Side-chain swaps in a minibinder against an ABM domain-containing protein

The target is an ABM domain-containing protein from the Terrabacteria group, and the sequence used may be one domain of it. Its site is mostly helical, with hydrophobic side chains set among lysines and acidic residues. The binder is an 80-residue minibinder.

Target sequence: MFVKVYQYHIETGKEQEFIEIQEKAAEIYRKYVDFHTAYLKSNDDPTKWMEISWYGSEKIYEKSISIINEQKEIQELYKRFQSVLASDKHEISEENFSQIKEI

Starting binder sequence: SEEERRAAFERKIVRLMIRLEDNGYDLEKQYGVTFAGFFEYATASPELYSAWKEGYTDEELIEILIRLLPEYAAEVRANQ

Predicted structure:
Amino acid sequence: MFVKVYQYHIETGKEQEFIEIQEKAAEIYRKYVDFHTAYLKSNDDPTKWMEISWYGSEKIYEKSISIINEQKEIQELYKRFQSVLASDKHEISEENFSQIKEI
Amino acid sequence: SEEERRAAFERKIVRLMIRLEDNGYDLEKQYGVTFAGFFEYATASPELYSAWKEGYTDEELIEILIRLLPEYAAEVRANQ
Repeated sequence: MFVKVYQYHIETGKEQEFIEIQEKAAEIYRKYVDFHTAYLKSNDDPTKWMEISWYGSEKIYEKSISIINEQKEIQELYKRFQSVLASDKHEISEENFSQIKEI
Repeated sequence: SEEERRAAFERKIVRLMIRLEDNGYDLEKQYGVTFAGFFEYATASPELYSAWKEGYTDEELIEILIRLLPEYAAEVRANQ
């Protein structure tokens, strides 16, 4: 499976809005691709989150995202997501993995 | 529900369009169209949706996509 990992920081007091944004985005994604996502919150830094998404293959992800990213609602949700990032740590780190084994 | 059925159809068409490209139908290089653009054209086809609902094989659905692709490419060219 293809695994995409994001890491970012969510502004204190905006977690509920962040979750709502993610839920709405997932509804749109599921129209075009099978996937699942886990959201992790750091125990050491309560603003730090990790988003891990699983897709069937890298090609499925790439082609599906090209369709998804043309949706105006997704573009608006991305802008809202940027507005809930911590103002002093607004970078979004991204890394791709291939899942080799699950035990 | 009709929403779940529509989503299943659209996810199937994404996979078949990937197979189409893997089999040598390069949408951008050969036809001058985007993957997303042809996806919208193909999924709007009543013929393709009906064929999928009627249980056409993947190969039969790909044959329909092969016919639709130059039609869409001609429309894109005419609108430039």

Every structure and outcome below is a computed prediction, not a laboratory measurement. Each step makes one or two swaps in the incumbent, the best design so far, and the swaps carry forward only if the variant outranks it.

At the start, binder helix 1 places Ala7 against target Lys31 and Arg11 along the target stretch from Arg30 to Asp34. Further along, binder Ile18 rests on target Lys59, Ile60 and Lys63, while binder Glu21 and Asp22 form salt bridges with Lys63 and Lys59, respectively. From binder helix 3, Phe35, Ala36 and Phe39 gather around target Ile67.

With p.Phe35Leu in place, predicted binding is far weaker than for the incumbent. The phenylalanine lies against target Lys63 and Ile67, whereas the leucine variant cannot be placed reliably. Hydrophobic character alone appears insufficient here.

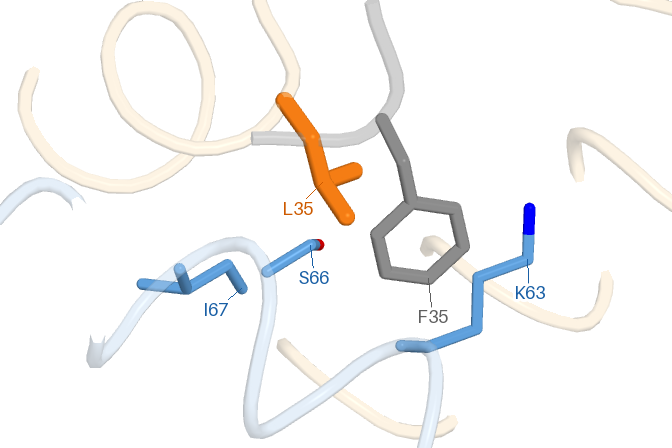
The p.Phe35Leu swap, with the old side chain in gray, the new one in orange and target Lys63, Ser66 and Ile67 in blue. Each close-up shows one of several predicted models, with close polar atoms joined by dashes; some don't hold up in repeat predictions, and the text doesn't count them.

Predicted affinity after p.Glu21Tyr is reduced. Glutamate pairs with target Lys63, and neutral tyrosine cannot supply that salt bridge, which may be why the variant has no well-defined binding position.

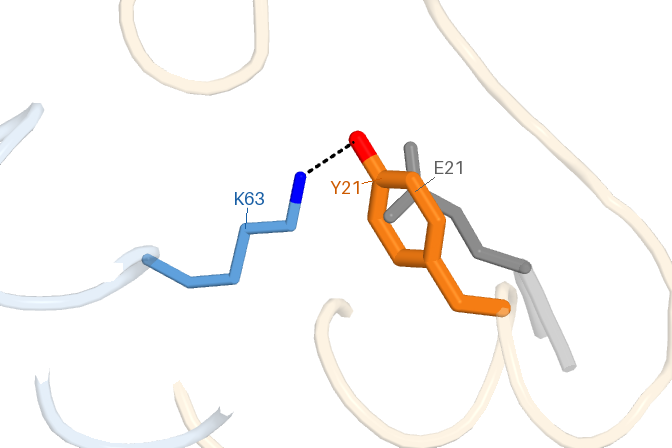
The p.Glu21Tyr swap beside target Lys63.

Variant p.Phe39Trp is modelled as roughly equivalent to the incumbent. Both rings cover target Tyr32 and Ile67, suggesting room for a larger aromatic group. Binder Glu40 also comes near the like-charged target Glu70, a possible cost. Phe39 stays.

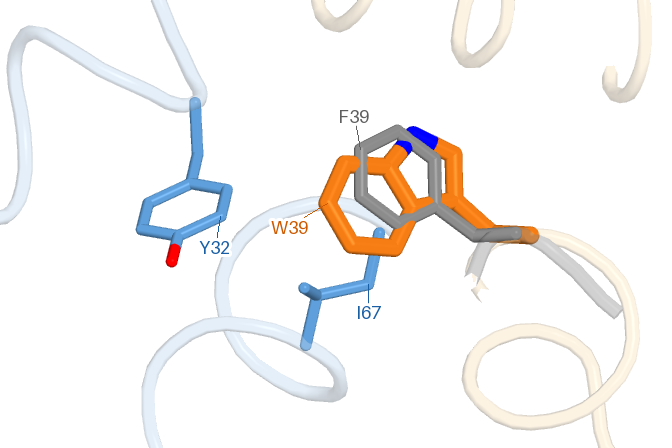
The p.Phe39Trp swap with target Tyr32 and Ile67.

For p.Glu10Ala with p.Phe35Gln, computed affinity is similar to the incumbent's. Gln35 gives up target Ile67 but keeps contact with Lys63 and adds a hydrogen bond to it, while Ala10 in helix 1 only grazes target Lys31. Binder Val14 and Ala36 gain contacts with target Lys63 and Glu70, respectively, and binder Ala7 leaves Lys31. These changes may offset one another, and neither swap is kept.

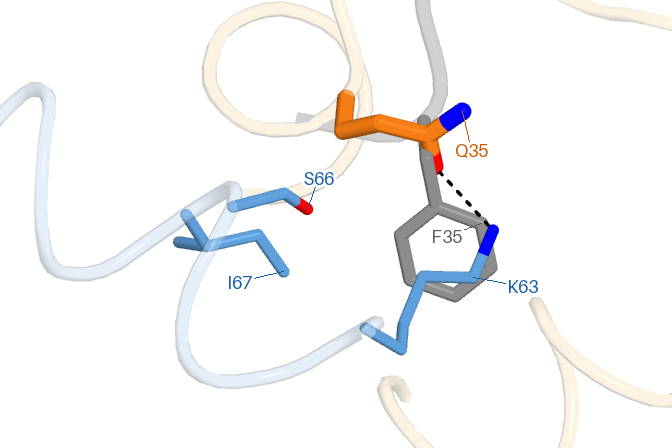
The p.Phe35Gln swap with target Lys63, Ser66 and Ile67.

The interface with p.Arg11Val is predicted to be far worse. Arginine hydrogen-bonds to the backbone of target Arg30, lies across Tyr32 and Val33, and forms a salt bridge with Asp34. Short, uncharged valine can presumably replace little of this, and no dependable complex emerges.

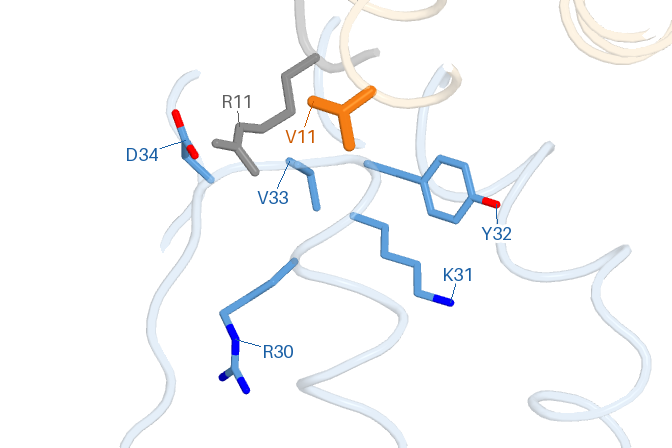
The p.Arg11Val swap beside target residues Arg30 to Asp34.

With p.Ala7Trp and p.Arg11Ile in place, predicted binding is far weaker. The binder's position becomes uncertain. Losing the arginine's polar contacts could suffice, as in the previous step, so the effect of a bulky tryptophan near target Lys31 remains unknown.

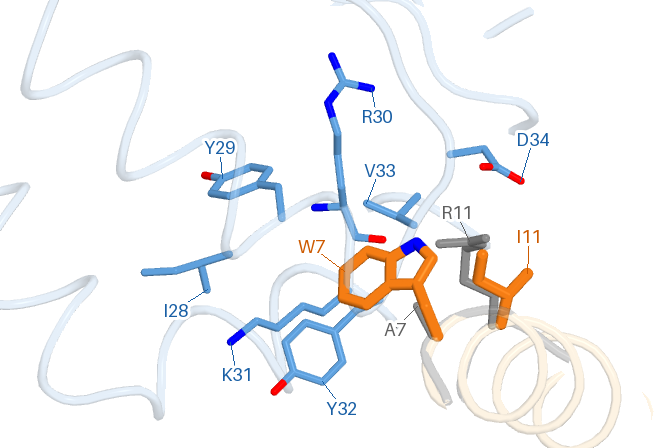
The p.Arg11Ile and p.Ala7Trp swaps, laid onto the earlier design's pose, with target residues Ile28 to Asp34.

Expected affinity after p.Ala7Glu with p.Ile18Gly is sharply reduced. Glycine removes the side chain resting on target Lys59, Ile60 and Lys63 and tends to loosen helices, while glutamate adds charge near target Lys31. The variant has no settled placement, and the two effects cannot be separated.

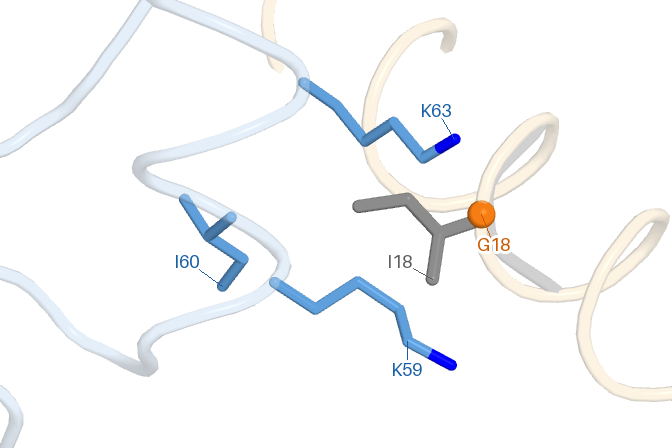
The p.Ile18Gly swap, overlaid on the earlier design's pose, with target Lys59, Ile60 and Lys63.

Variant p.Arg15Leu is modelled as a greatly improved binder and becomes the incumbent. Arginine at this helix 1 position only brushes target Ile60, whereas leucine packs against it. The gain plausibly comes from matching two hydrophobic side chains, and perhaps from removing a positive charge near a lysine-rich surface.

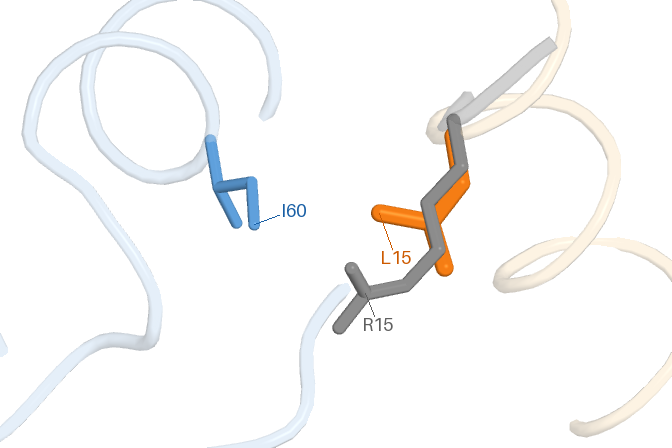
The p.Arg15Leu swap beside target Ile60.

For p.Ile18Asp with p.Phe39Met, computed affinity is far lower than for the Leu15 incumbent. Aspartate puts a charge where isoleucine meets target Ile60 and the flanking lysines, and methionine removes the ring on target Tyr32 and Ile67. Either could explain the lack of a reliable bound arrangement.

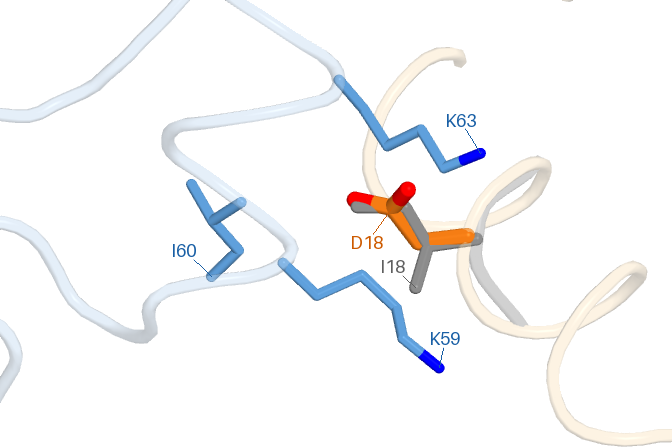
The p.Ile18Asp swap, laid onto the earlier design's pose, with target Lys59, Ile60 and Lys63.

The interface with p.Asp22Pro is predicted to be far worse. Proline cannot keep the salt bridge to target Lys59 and probably distorts helix 1 as well. No clear docking position remains.

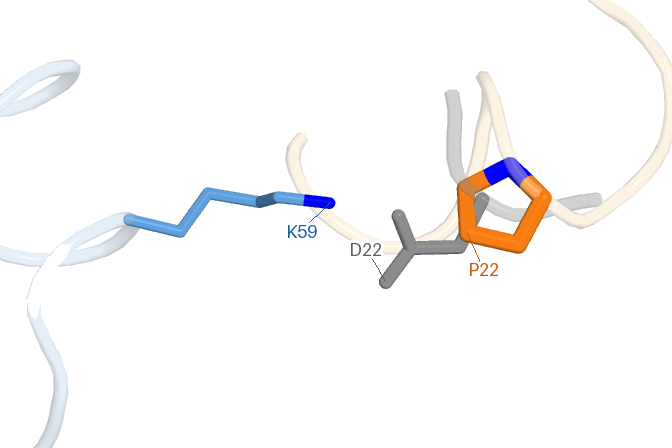
The p.Asp22Pro swap, overlaid on the earlier design's pose, beside target Lys59.

With p.Glu3Met and p.Phe35Met in place, predicted binding is far weaker. The complex is poorly defined. Binder Glu3 has no stable target contact, so loss of the ring on target Lys63 and Ile67 is the likelier cause, although this step does not isolate it.

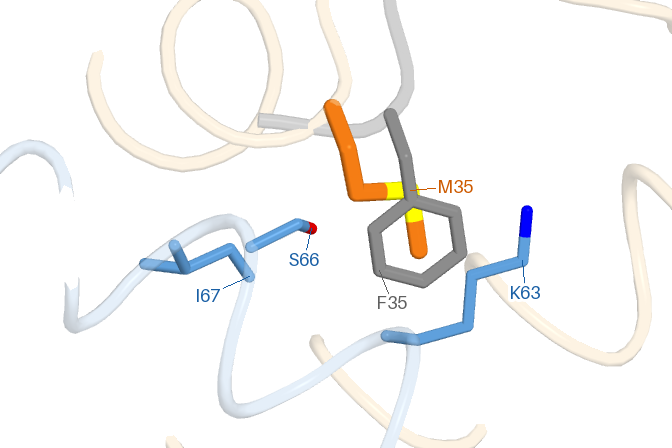
The p.Phe35Met swap with target Lys63, Ser66 and Ile67.

Predicted affinity after p.Glu10Arg is improved, and the swap joins Leu15 in the incumbent. Glutamate only skims target Lys31 and Tyr32, whereas arginine lies against both and donates a hydrogen bond to the Lys31 backbone. Closer packing on this edge of the site may account for the gain.

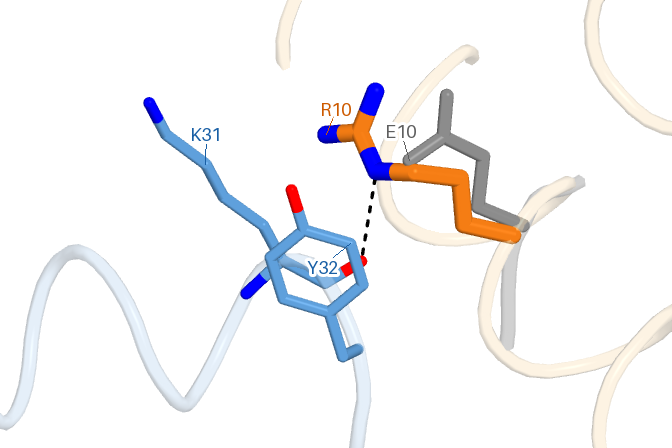
The p.Glu10Arg swap beside target Lys31 and Tyr32.

The variant combining p.Ala36Val and p.Glu40Asn is modelled as an improved binder, and both swaps carry forward. Alanine contacts only target Ile67, while valine also reaches Ser66 and Glu70. Binder Glu40 has glancing contact with target Ile67 and Gln71, and Asn40 has none that persists. Broader packing and less negative charge near target Glu70 are both plausible contributors.

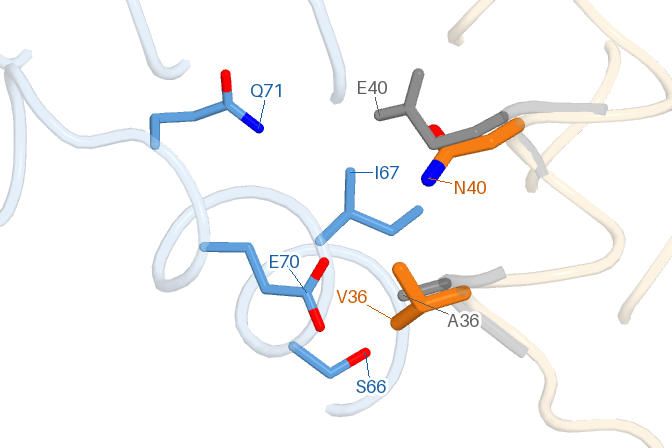
The p.Ala36Val and p.Glu40Asn swaps with target Ser66, Ile67, Glu70 and Gln71.

For p.Asp22Phe with p.Val36His, computed affinity is far lower than for the updated incumbent. Phe22 forfeits the salt bridge to target Lys59 and finds no lasting contact in return. His36 keeps target Ile67 and Glu70 but loses Ser66, and binder Arg11 no longer packs against target Asp34. Either swap may contribute.

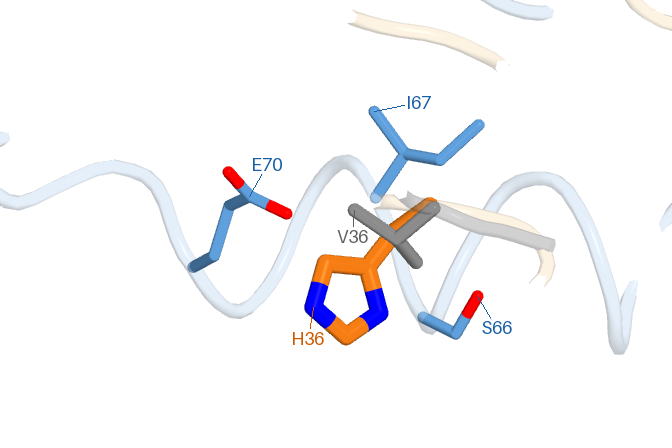
The p.Val36His swap with target Ser66, Ile67 and Glu70.

The interface with p.Phe35Arg is predicted to be far worse. The variant cannot be positioned with confidence. A positive side chain probably suits neither target Lys63 nor the hydrophobic Ile67, the two residues the ring covers.

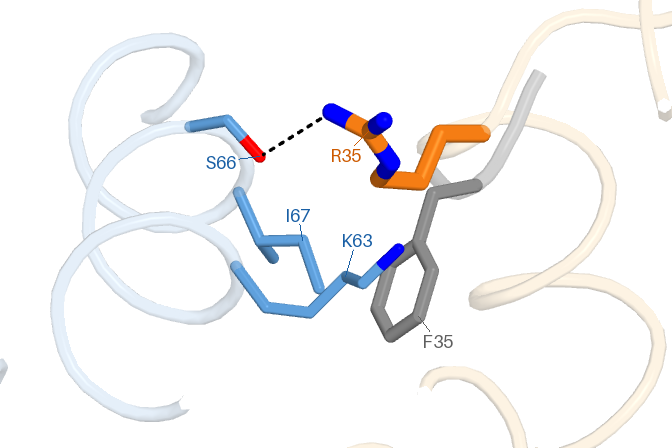
The p.Phe35Arg swap with target Lys63, Ser66 and Ile67.

With p.Val14Ala in place, predicted binding is far weaker. Valine in helix 1 makes only light contact with target Tyr32, Lys63, Ser64 and Ile67, and alanine holds none steadily. Such slight contacts do not explain so large a loss, though valine may fill space between the two proteins.

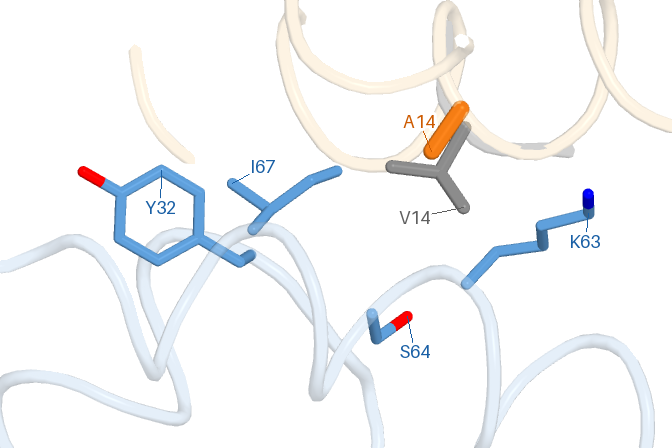
The p.Val14Ala swap among target Tyr32, Lys63, Ser64 and Ile67.

Expected affinity after p.Arg10Asn with p.Met17Ile is essentially unchanged, so the incumbent stands. Asn10 loses the hydrogen bond to the backbone of target Lys31 but still meets Tyr32, and neither residue at binder position 17 engages the target consistently. That hydrogen bond therefore seems dispensable, at least in this pairing.

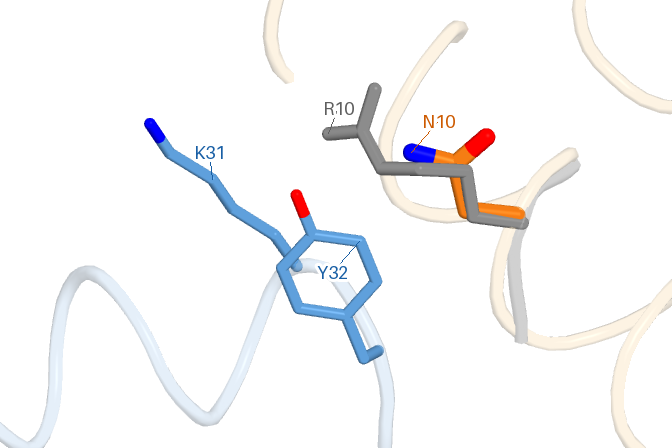
The p.Arg10Asn swap beside target Lys31 and Tyr32.

For p.Leu15Val with p.Phe35Leu, computed affinity is far lower. The shorter Val15 loses target Ile60, Leu35 retains target Lys63 but not Ile67, and binder Val36 slips off target Ser66. Both target isoleucines thus lose cover, though the first step suggests that p.Phe35Leu alone could explain the drop.

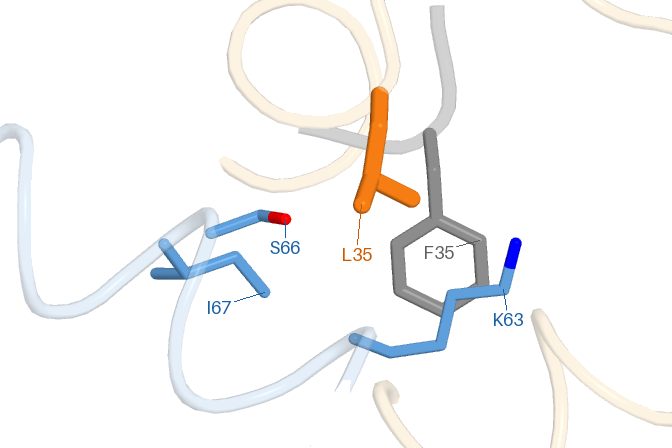
The p.Phe35Leu swap with target Lys63, Ser66 and Ile67.

The interface with p.Phe39Val is predicted to be far worse. No trustworthy bound structure results. Valine is probably too short to span target Tyr32 and Ile67 as phenylalanine and tryptophan do.

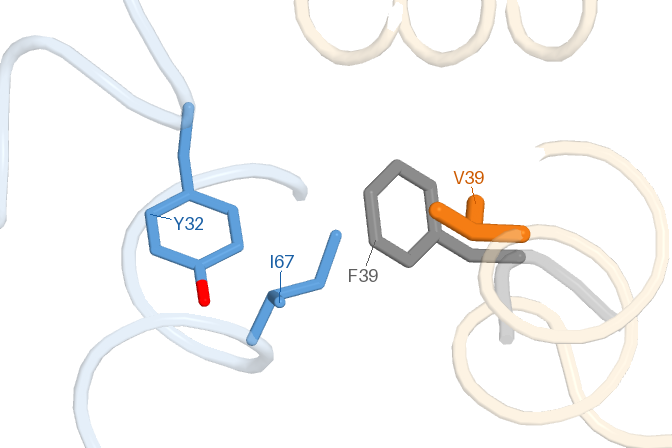
The p.Phe39Val swap with target Tyr32 and Ile67.

The highest-ranked design in the series carries p.Glu10Arg, p.Arg15Leu, p.Ala36Val and p.Glu40Asn. Its interface is modelled with confidence, and its predicted binding is far stronger than that of the starting design.

Final binder sequence: SEEERRAAFRRKIVLLMIRLEDNGYDLEKQYGVTFVGFFNYATASPELYSAWKEGYTDEELIEILIRLLPEYAAEVRANQ

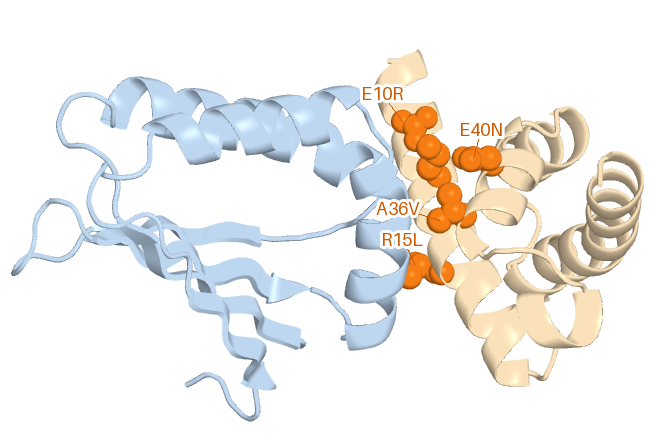
The whole final complex, with the target in pale blue, the binder in pale orange and the side chains that differ from the start as orange spheres.

The predictions favor a binder that covers target Tyr32, Ile60 and Ile67 with well-fitted hydrophobic side chains. On binder helix 1 this means Val14, Leu15 and probably Ile18, which changes only in paired swaps. On helix 3 it means phenylalanine or tryptophan at position 39 and phenylalanine at 35, where glutamine is the only tolerated replacement tested, and then alongside Ala10. Val36 and Asn40 are favored as a pair.

Around that center, the predictions favor complementary charges: binder Arg11 for target Asp34, Glu21 for target Lys63 and Asp22 for target Lys59. Binder position 10 does well with a side chain that reaches target Tyr32, either arginine or, apparently, asparagine. They disfavor shrinking the central side chains, putting leucine or arginine at position 35, and trading salt bridges for uncharged residues. Glycine and proline in helix 1 are probably also best avoided.